Minibinder mutations against DNA utilization protein GntX

The starting design is a 64-residue minibinder that lays two helices and an N-terminal loop against DNA utilization protein GntX from Clostridia, or possibly one domain of it. All structures and binding effects here come from computation, with nothing tested in the lab.

Target sequence: MGHGIGKSIKYYFECLLDVLYGNSEGCILCNNPTEELICDSCEKKINFSVIEGHIQKENIKIKYYSCSYYNALVKEMIIGLKYKSDFNCGRVLVGLMKKLVLTKGIDAEYVTFVPSDSLMLKKRGYNQSEFLCKQLCQALDKTFIRCLSKQHITKDQIGLDGEGRWLNLKSSFTATNVNKIKGKKILLIDDVITTGATAFYCGKALLEKGCNEVIVLTVAKSAV

Starting binder: MDYLTPEEEELFEELLDVVDDFVEEVRKKYGLNPEEYTELDREMQKRATEYFEKYVEEERRRRQ

The two are predicted to dock like this:
């Protein structure tokens, strides 16, 4: 890599970030004055809690954790990250996930994320679970790995009943980088868990390729 | 609006692994903070995705 090229890239991105994100004077949720990303009132309303359980199907049991129930403020931050590319919402969500990992002493050798299909990447330009994973890894000094791939579900599978939704996801995920993940403990990142179907089939794909353990971590759990 | 085949998805994932390695090396060498890292990573993935889509469209035409 040439010295001039490397310097130009870093300098260019520093200038761009200063224009886009510099001089934010208010809480990202309520605009009240604060020197933090969110004010104390909004932080309290997020209602951080350690939600934990298991996803169990096909004699496979996968542990999960979530930082809160899906409330209005958490929803607003997830939407901000998802549709507005709001890096500051992402920083708050990563803070919650870091707090949970440290509180529960979650031990994993690699962190990975629930993949998006290529159509979603084309529309939005990024995968929000991937963003959360990579930022969390930097915050915890952990190593991320890209080890899951998603295939698109064809339309002829959409007309199935409720069992069909689980069946549609059953073959949607494959594990990659198998040699690196074999025998490893993997922390799988997603933004929201609902039925657990996506997290289950991601975890199953990893376990079938020889991962020792998969633990799921999400920002929120949607009330069932 | 075409979806990728399994073979094309595998190739795309390999491309993104190369992007991950490049972005991580730049982060380490130049000490990118989390915001700088995120902007580079997202821009690199966006460009790789656009390039890959064009590549796939051309390859599908050549095979007809």
């Amino acid at each position: 890599m040439g010295h001039g090229i490397g310097k130009s890239i870093k300098y260019y991105f520093e200038c761009l970030l200063d224009v886009l994100y510099g001089n934010s004077e208010g809480c990202i949720l309520c605009n009240n004055p604060t020197e933090e990303l969110i004010c104390d009132s909004c932080e309290k309303k997020i209602n951080f809690s350690v939600i934990e359980g298991h996803i169990q199907k096909e004699n496979i049991k996968i542990k999960y954790y979530s930082c809160s129930y899906y409330n209005a403020l958490v929803k607003e931050m997830i939407i901000g990250l998802k549709y507005k590319s709001d890096f500051n919402c992402g920083r708050v969500l990563v803070g919650l996930m870091k707090k949970l990992v440290l509180t529960k002493g979650i031990d994993a050798e690699y962190v990975t994320f629930v993949p998006s299909d290529s159509l979603m990447l084309k529309k939005r330009g990024y995968n929000q679970s991937e963003f959360l994973c990579k930022q969390l890894c930097q915050a915890l000094d952990k190593t991320f790995i890209r080890c899951l791939s998603k295939q698109h579900i064809t339309k002829d599978q959409i007309g199935l009943d409720g069992e069909g939704r689980w069946l549609n996801l059953k073959s949607s995920f494959t594990a990659t980088n198998v040699n690196k993940i074999k025998g490893k403990k993997i922390l799988l990142i997603d933004d929201v868990i609902t039925t657990g179907a996506t997290a289950f089939y991601c975890g199953k794909a990893l376990l079938e390729k020889g991962c020792n353990e998969v633990i799921v971590l999400t920002v929120a759990k949607s009330a069932v | 609006m075409d979806y990728l085949t399994p073979e094309e998805e595998e190739l795309f994932e390999e491309l993104l692994d190369v992007v991950d390695d490049f972005v991580e090396e730049v982060r380490k060498k130049y000490g990118l903070n989390p915001e700088e890292y995120t902007e580079l990573d997202r821009e690199m993935q966006k460009r790789a995705t656009e390039y890959f889509e064009k590549y796939v469209e051309e390859e599908r035409r050549r095979r007809q």

The binder's loop rests near target Ser118 and His152, helix 1 runs past target Arg146, and helix 2 covers target Phe87, Tyr126 and Phe131. Every mutation is in the binder.

Round 1 applies L4F+T5S to the starting design. Leu4 packs against target Ser118, while Thr5 has no lasting contact. Predicted binding is improved, making this the running best. Phe4 keeps the contact, perhaps covering it more fully, and Ser5 stays free. Binder Glu13 also gains a salt bridge to target Arg146.

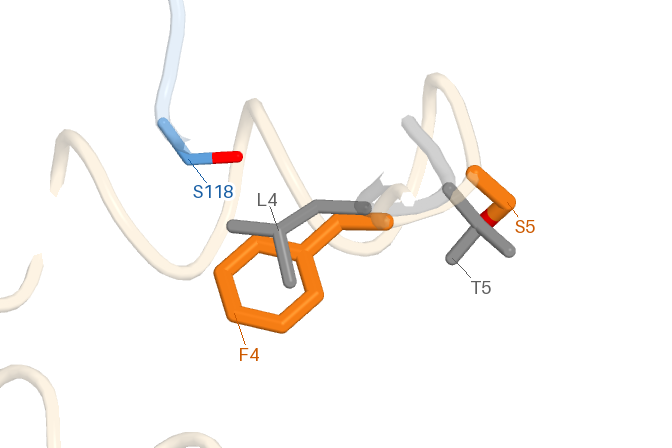
L4F+T5S near target Ser118, with old side chains gray, new ones orange and target residues blue. Dashes in these pictures mark polar contacts in a single prediction; the discussion ignores those that don't recur across predictions.

Round 2 tries E13N+Y30F. Glu13 pairs with target Arg146 and lies against Ser149; Tyr30 grazes target Lys10. The pair is predicted to be helpful and is carried forward. Asn13 only brushes target Arg146, Leu148 and Ser149, and Phe30 has no stable partner, so the contacts leave the gain unexplained.

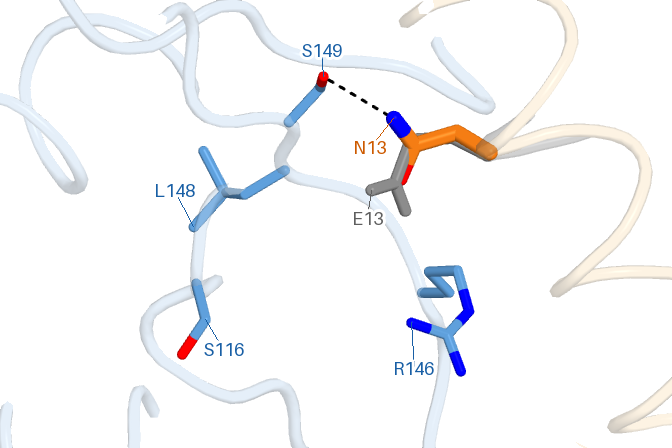
E13N beside target Arg146, Leu148 and Ser149.

Round 3 is Y37T+R42F. Tyr37 rests on target Lys134 and Gln138, and Arg42 on target Tyr126. The result is computed to be strongly unfavorable. Phe42 adds contact with target Phe87, but Thr37 scarcely reaches Gln138, and binder Pro34 loses its backbone hydrogen bond to target Gln135. Losing the tyrosine's broad ring may outweigh the new packing.

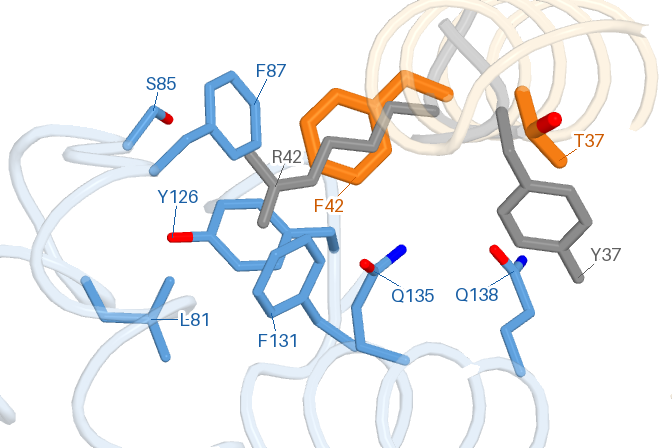
Y37T+R42F with target Phe87, Tyr126 and Gln138.

In round 4, L16A+R42M replaces the residues lying against target Arg146 and Tyr126, respectively. Predicted binding is greatly reduced. Ala16 still meets Arg146 and Met42 spreads over target Phe87, Tyr126 and Phe131, yet binder Phe12 and Gln45 lose their contacts with target Ser118 and Glu130. Alanine may be too small to keep the helices seated.

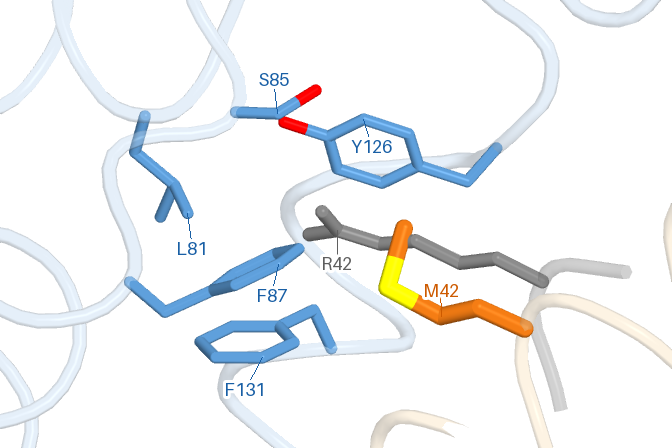
R42M among target Phe87, Tyr126 and Phe131.

Round 5 tests L16Y+D41Y. Leu16 leans on target Arg146, and Asp41 forms a salt bridge with target Lys134, close to the like-charged Glu130. This is predicted to be very harmful. The variant has no reliable placement, possibly because the rings crowd the interface while a charge pair is lost.

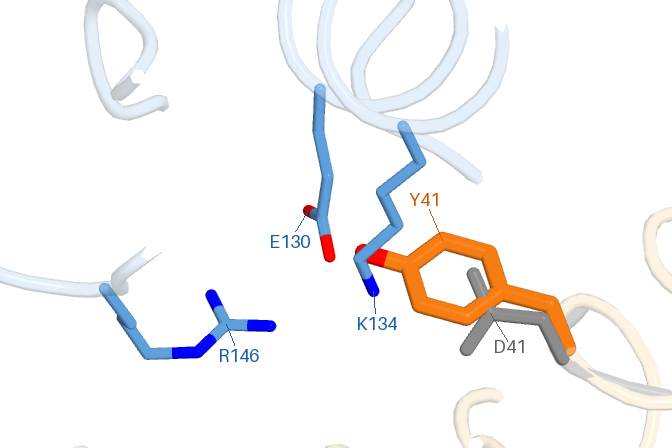
D41Y overlaid on the earlier design's pose, near target Glu130, Lys134 and Arg146.

Round 6, D41L+R42W, changes the same partner of target Lys134 along with the arginine on target Tyr126. It is predicted to impair binding severely, and the binding position is again uncertain. Leucine is similar to aspartate in size, so the missing charge is a plausible cause, though tryptophan's bulk could also matter.

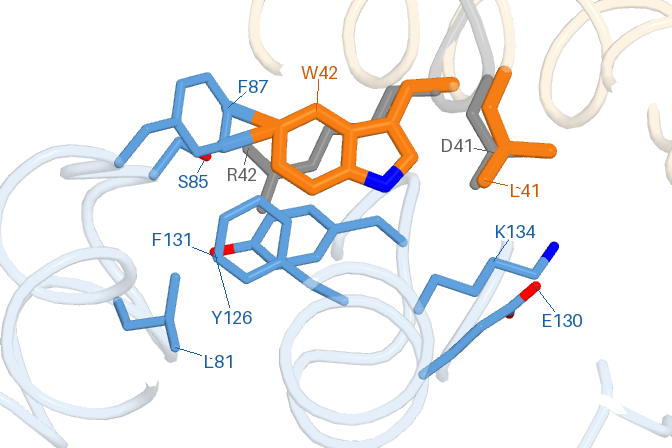
D41L+R42W with target Phe87, Tyr126, Glu130 and Lys134.

Round 7 makes D20W+E24A. Asp20 bridges target Lys134 and Arg146, near Glu130, and packs against Phe144, which binder Glu24 just touches. Predicted binding is sharply reduced. No dependable pose emerges, suggesting that this basic patch needs a small acidic partner.

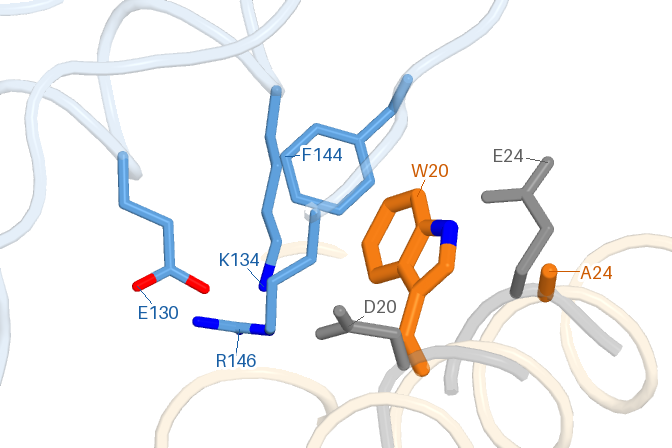
D20W+E24A near target Lys134, Phe144 and Arg146.

Round 8 introduces D17T+T38N. Asp17 hydrogen-bonds to target Asn177; Thr38 sits on target Phe87 and Phe131 and hydrogen-bonds to Gln135. The change is computed to be favorable and becomes the running best. Thr17 lightly touches target Arg146 and Asn177, while Asn38 retains the aromatic contacts. Both hydrogen bonds disappear, so the reason for the gain is unclear.

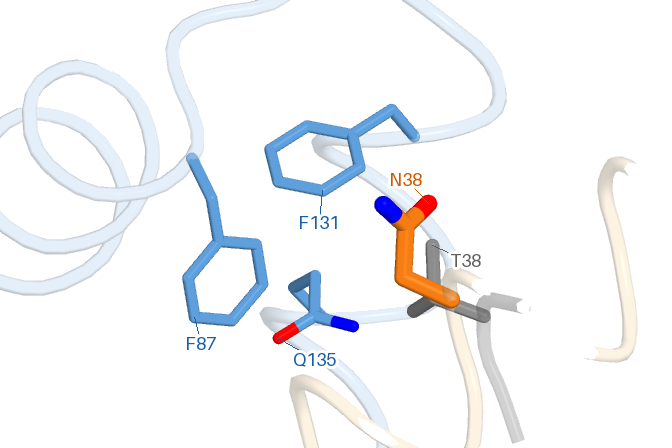
T38N with target Phe87, Phe131 and Gln135.

Round 9 is R27I+E53H. Arg27 lies along target Gln138, and Glu53 packs and forms a salt bridge with target Lys122. The pair is predicted to be harmful. The binder moves, Ile27 nearly loses Gln138, and His53 meets target Ser118 and Lys122 without the salt bridge. Shorter reach and lost charge pairing may both contribute.

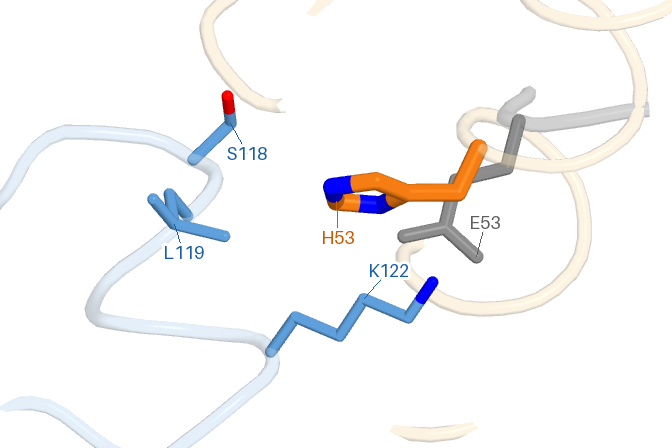
E53H near target Ser118, Leu119 and Lys122.

In round 10, F12L+R27E alters the residues resting on target Ser118 and Gln138, respectively. Predicted binding is much reduced. Each replacement only skims its former partner and the pose changes, probably because shorter side chains leave both ends of helix 1 poorly supported.

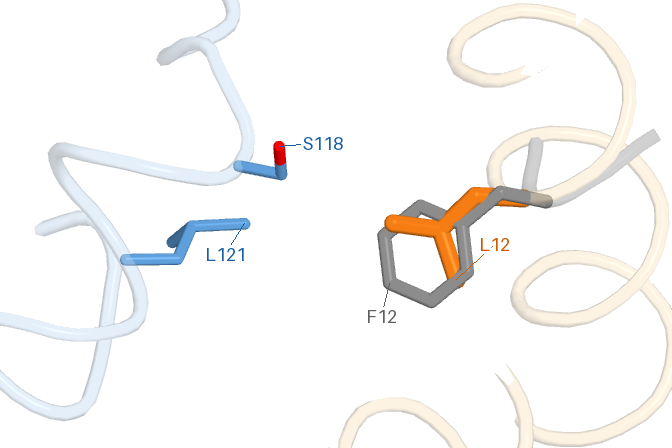
F12L beside target Ser118 and Leu121.

Round 11 tries E9D+L16K. Glu9 hydrogen-bonds to target Ser118, and Leu16 packs against target Arg146. This is predicted to impair binding. In a displaced pose, Asp9 loses the hydrogen bond and Lys16 puts a positive charge beside Arg146. Insufficient length and repulsion are both plausible causes.

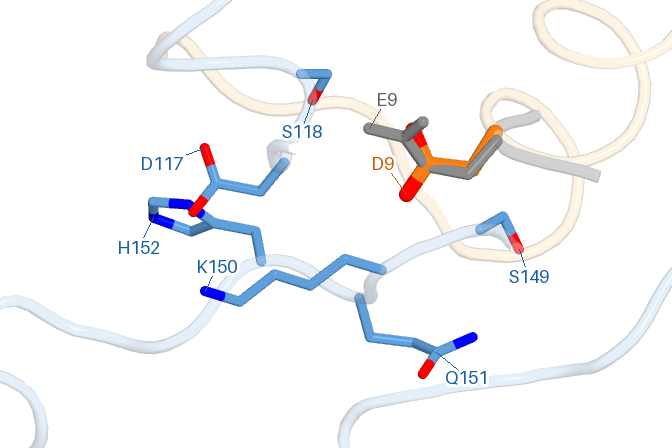
E9D near target Ser118, Lys150 and Gln151.

Round 12 tests Y3P+N13Q. Tyr3 contacts target Leu119 and His152, hydrogen-bonding to the latter. In the current running best, Asn13 nestles against target Arg146 and Ser149 and hydrogen-bonds to Thr176 and the Leu148 backbone. The outcome is computed to be unfavorable. The binder shifts, leaving Pro3 packed only on His152 and Gln13 only on Ser149. Glutamine's extra methylene likely puts its amide out of register.

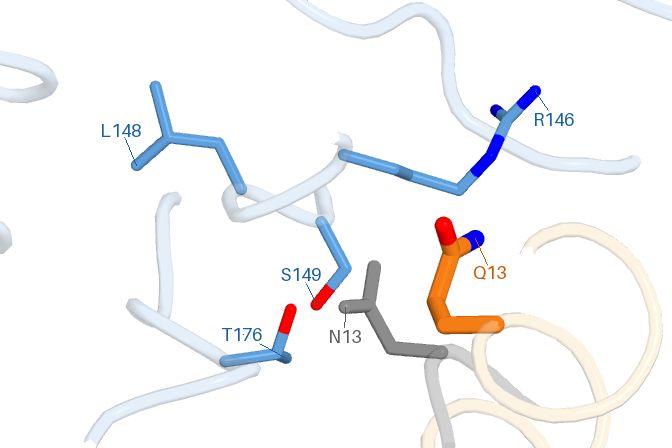
N13Q with target Arg146, Leu148, Ser149 and Thr176.

Round 13 makes P6K+E53Y. Pro6 grazes target Gln151, and Glu53 pairs with target Lys122. Predicted binding is essentially unchanged, and the running best stands. With the binder repositioned, Lys6 makes a backbone hydrogen bond to Gln151. Tyr53 packs on Lys122 and hydrogen-bonds to target Ser118 and the Leu119 backbone, perhaps offsetting the lost salt bridge.

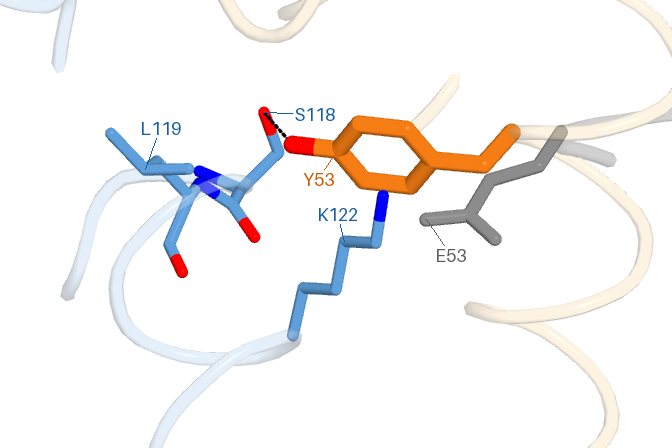
E53Y with target Ser118, Leu119 and Lys122.

Round 14 is Y3P+R42I, replacing the tyrosine on target Leu119 and His152 and the arginine on target Tyr126. The pair is predicted to be roughly harmless, though it is not adopted. The pose shifts, Pro3 stays against His152, and Ile42 contacts Tyr126 and target Phe87. Both positions appear to have some latitude, which points toward N13Q as the problem in round 12.

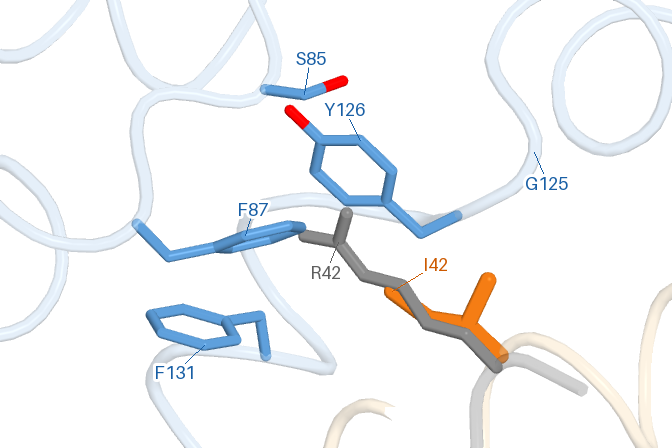
R42I near target Phe87, Tyr126 and Phe131.

Round 15 applies F4G+S5V. Phe4 rests on target Ser118, and Ser5 has no regular partner. Predicted binding is reduced. The binder moves, Gly4 merely brushes target Gln151, His152 and Gln157, and Val5 remains free. Glycine probably costs packing and loosens the loop.

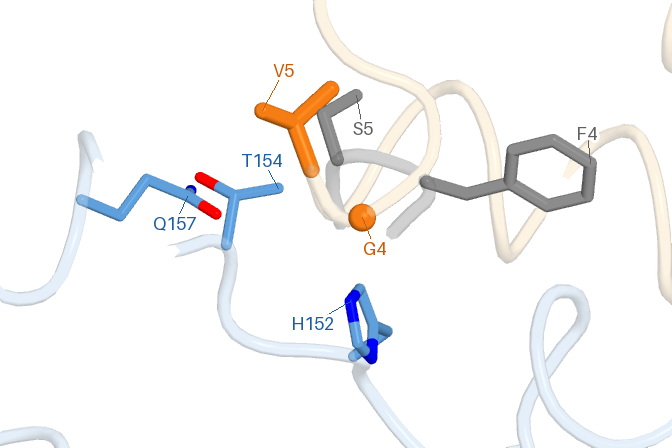
F4G+S5V near target His152, Thr154 and Gln157, with the old binder overlaid on the new pose.

Round 16 tries Q45H+R47Q. Gln45 hydrogen-bonds to target Glu130, while Arg47 just reaches target Met1. The result is computed to be highly unfavorable. His45 bonds to target Arg146 instead, binder Asn13 loses its packing there, and Gln47 has no lasting contact. The switch of partners may disturb the polar network around Arg146.

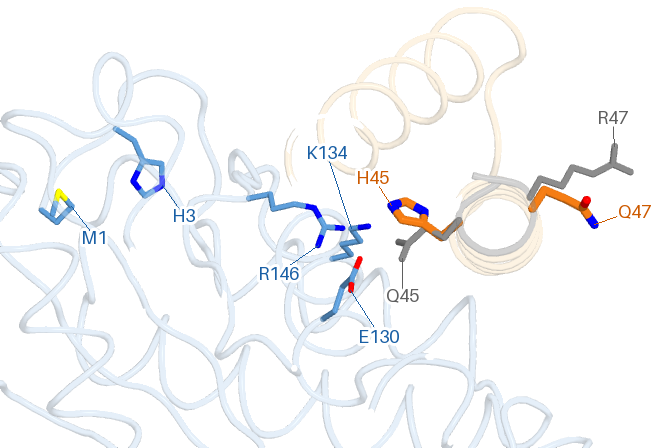
Q45H+R47Q with target Met1, Glu130 and Arg146.

Round 17 is T17D+Q45K. Thr17 lightly touches target Arg146 and Asn177, and Gln45 bonds to target Glu130. The pair is predicted to be harmful. Asp17 regains its hydrogen bond to Asn177, but Lys45 loses the bond to Glu130 and sits near target Lys134 and Arg146, where repulsion is likely.

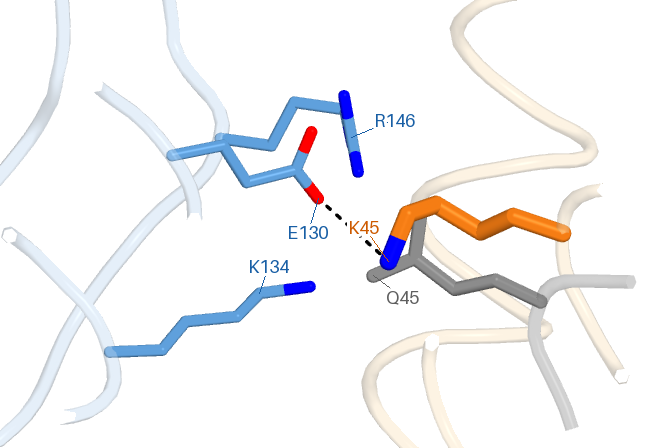
Q45K among target Glu130, Lys134 and Arg146.

The best design overall comes from round 8 and carries L4F+T5S+E13N+D17T+Y30F+T38N. Its predicted binding is greatly improved over the start, with a confidently modelled interface. The mutations arrived in pairs, so none can be credited alone.

Final binder: MDYFSPEEEELFNELLTVVDDFVEEVRKKFGLNPEEYNELDREMQKRATEYFEKYVEEERRRRQ

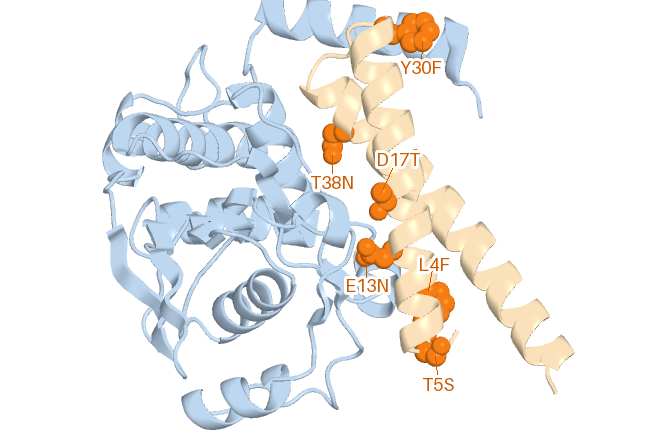
The final complex, with the target pale blue, the binder pale orange and side chains that differ from the start as orange spheres.

On this target, the predictions favor small acids at binder positions 20 and 41 facing target Lys134, with Asp20 also pairing with Arg146. Around them they favor neutral side chains: leucine at 16 against target Arg146, glutamine at 45 for target Glu130, and a short amide at 13 for target Thr176 and the Leu148 backbone. Near target Ser118 they favor phenylalanines at binder positions 4 and 12 and glutamate at 9. Binder Tyr37 and Arg27 supply the reach to target Gln138, and Asn38 suits target Phe87 and Phe131.

Binder positions 3, 42 and 53 look more flexible, although Phe, Met and Trp at 42 all occur in variants predicted to bind much more weakly. The predictions argue against adding positive charge beside target Lys134 and Arg146, putting bulky or hydrophobic residues in place of the paired aspartates, and shrinking the side chains that reach target Ser118 and Gln138.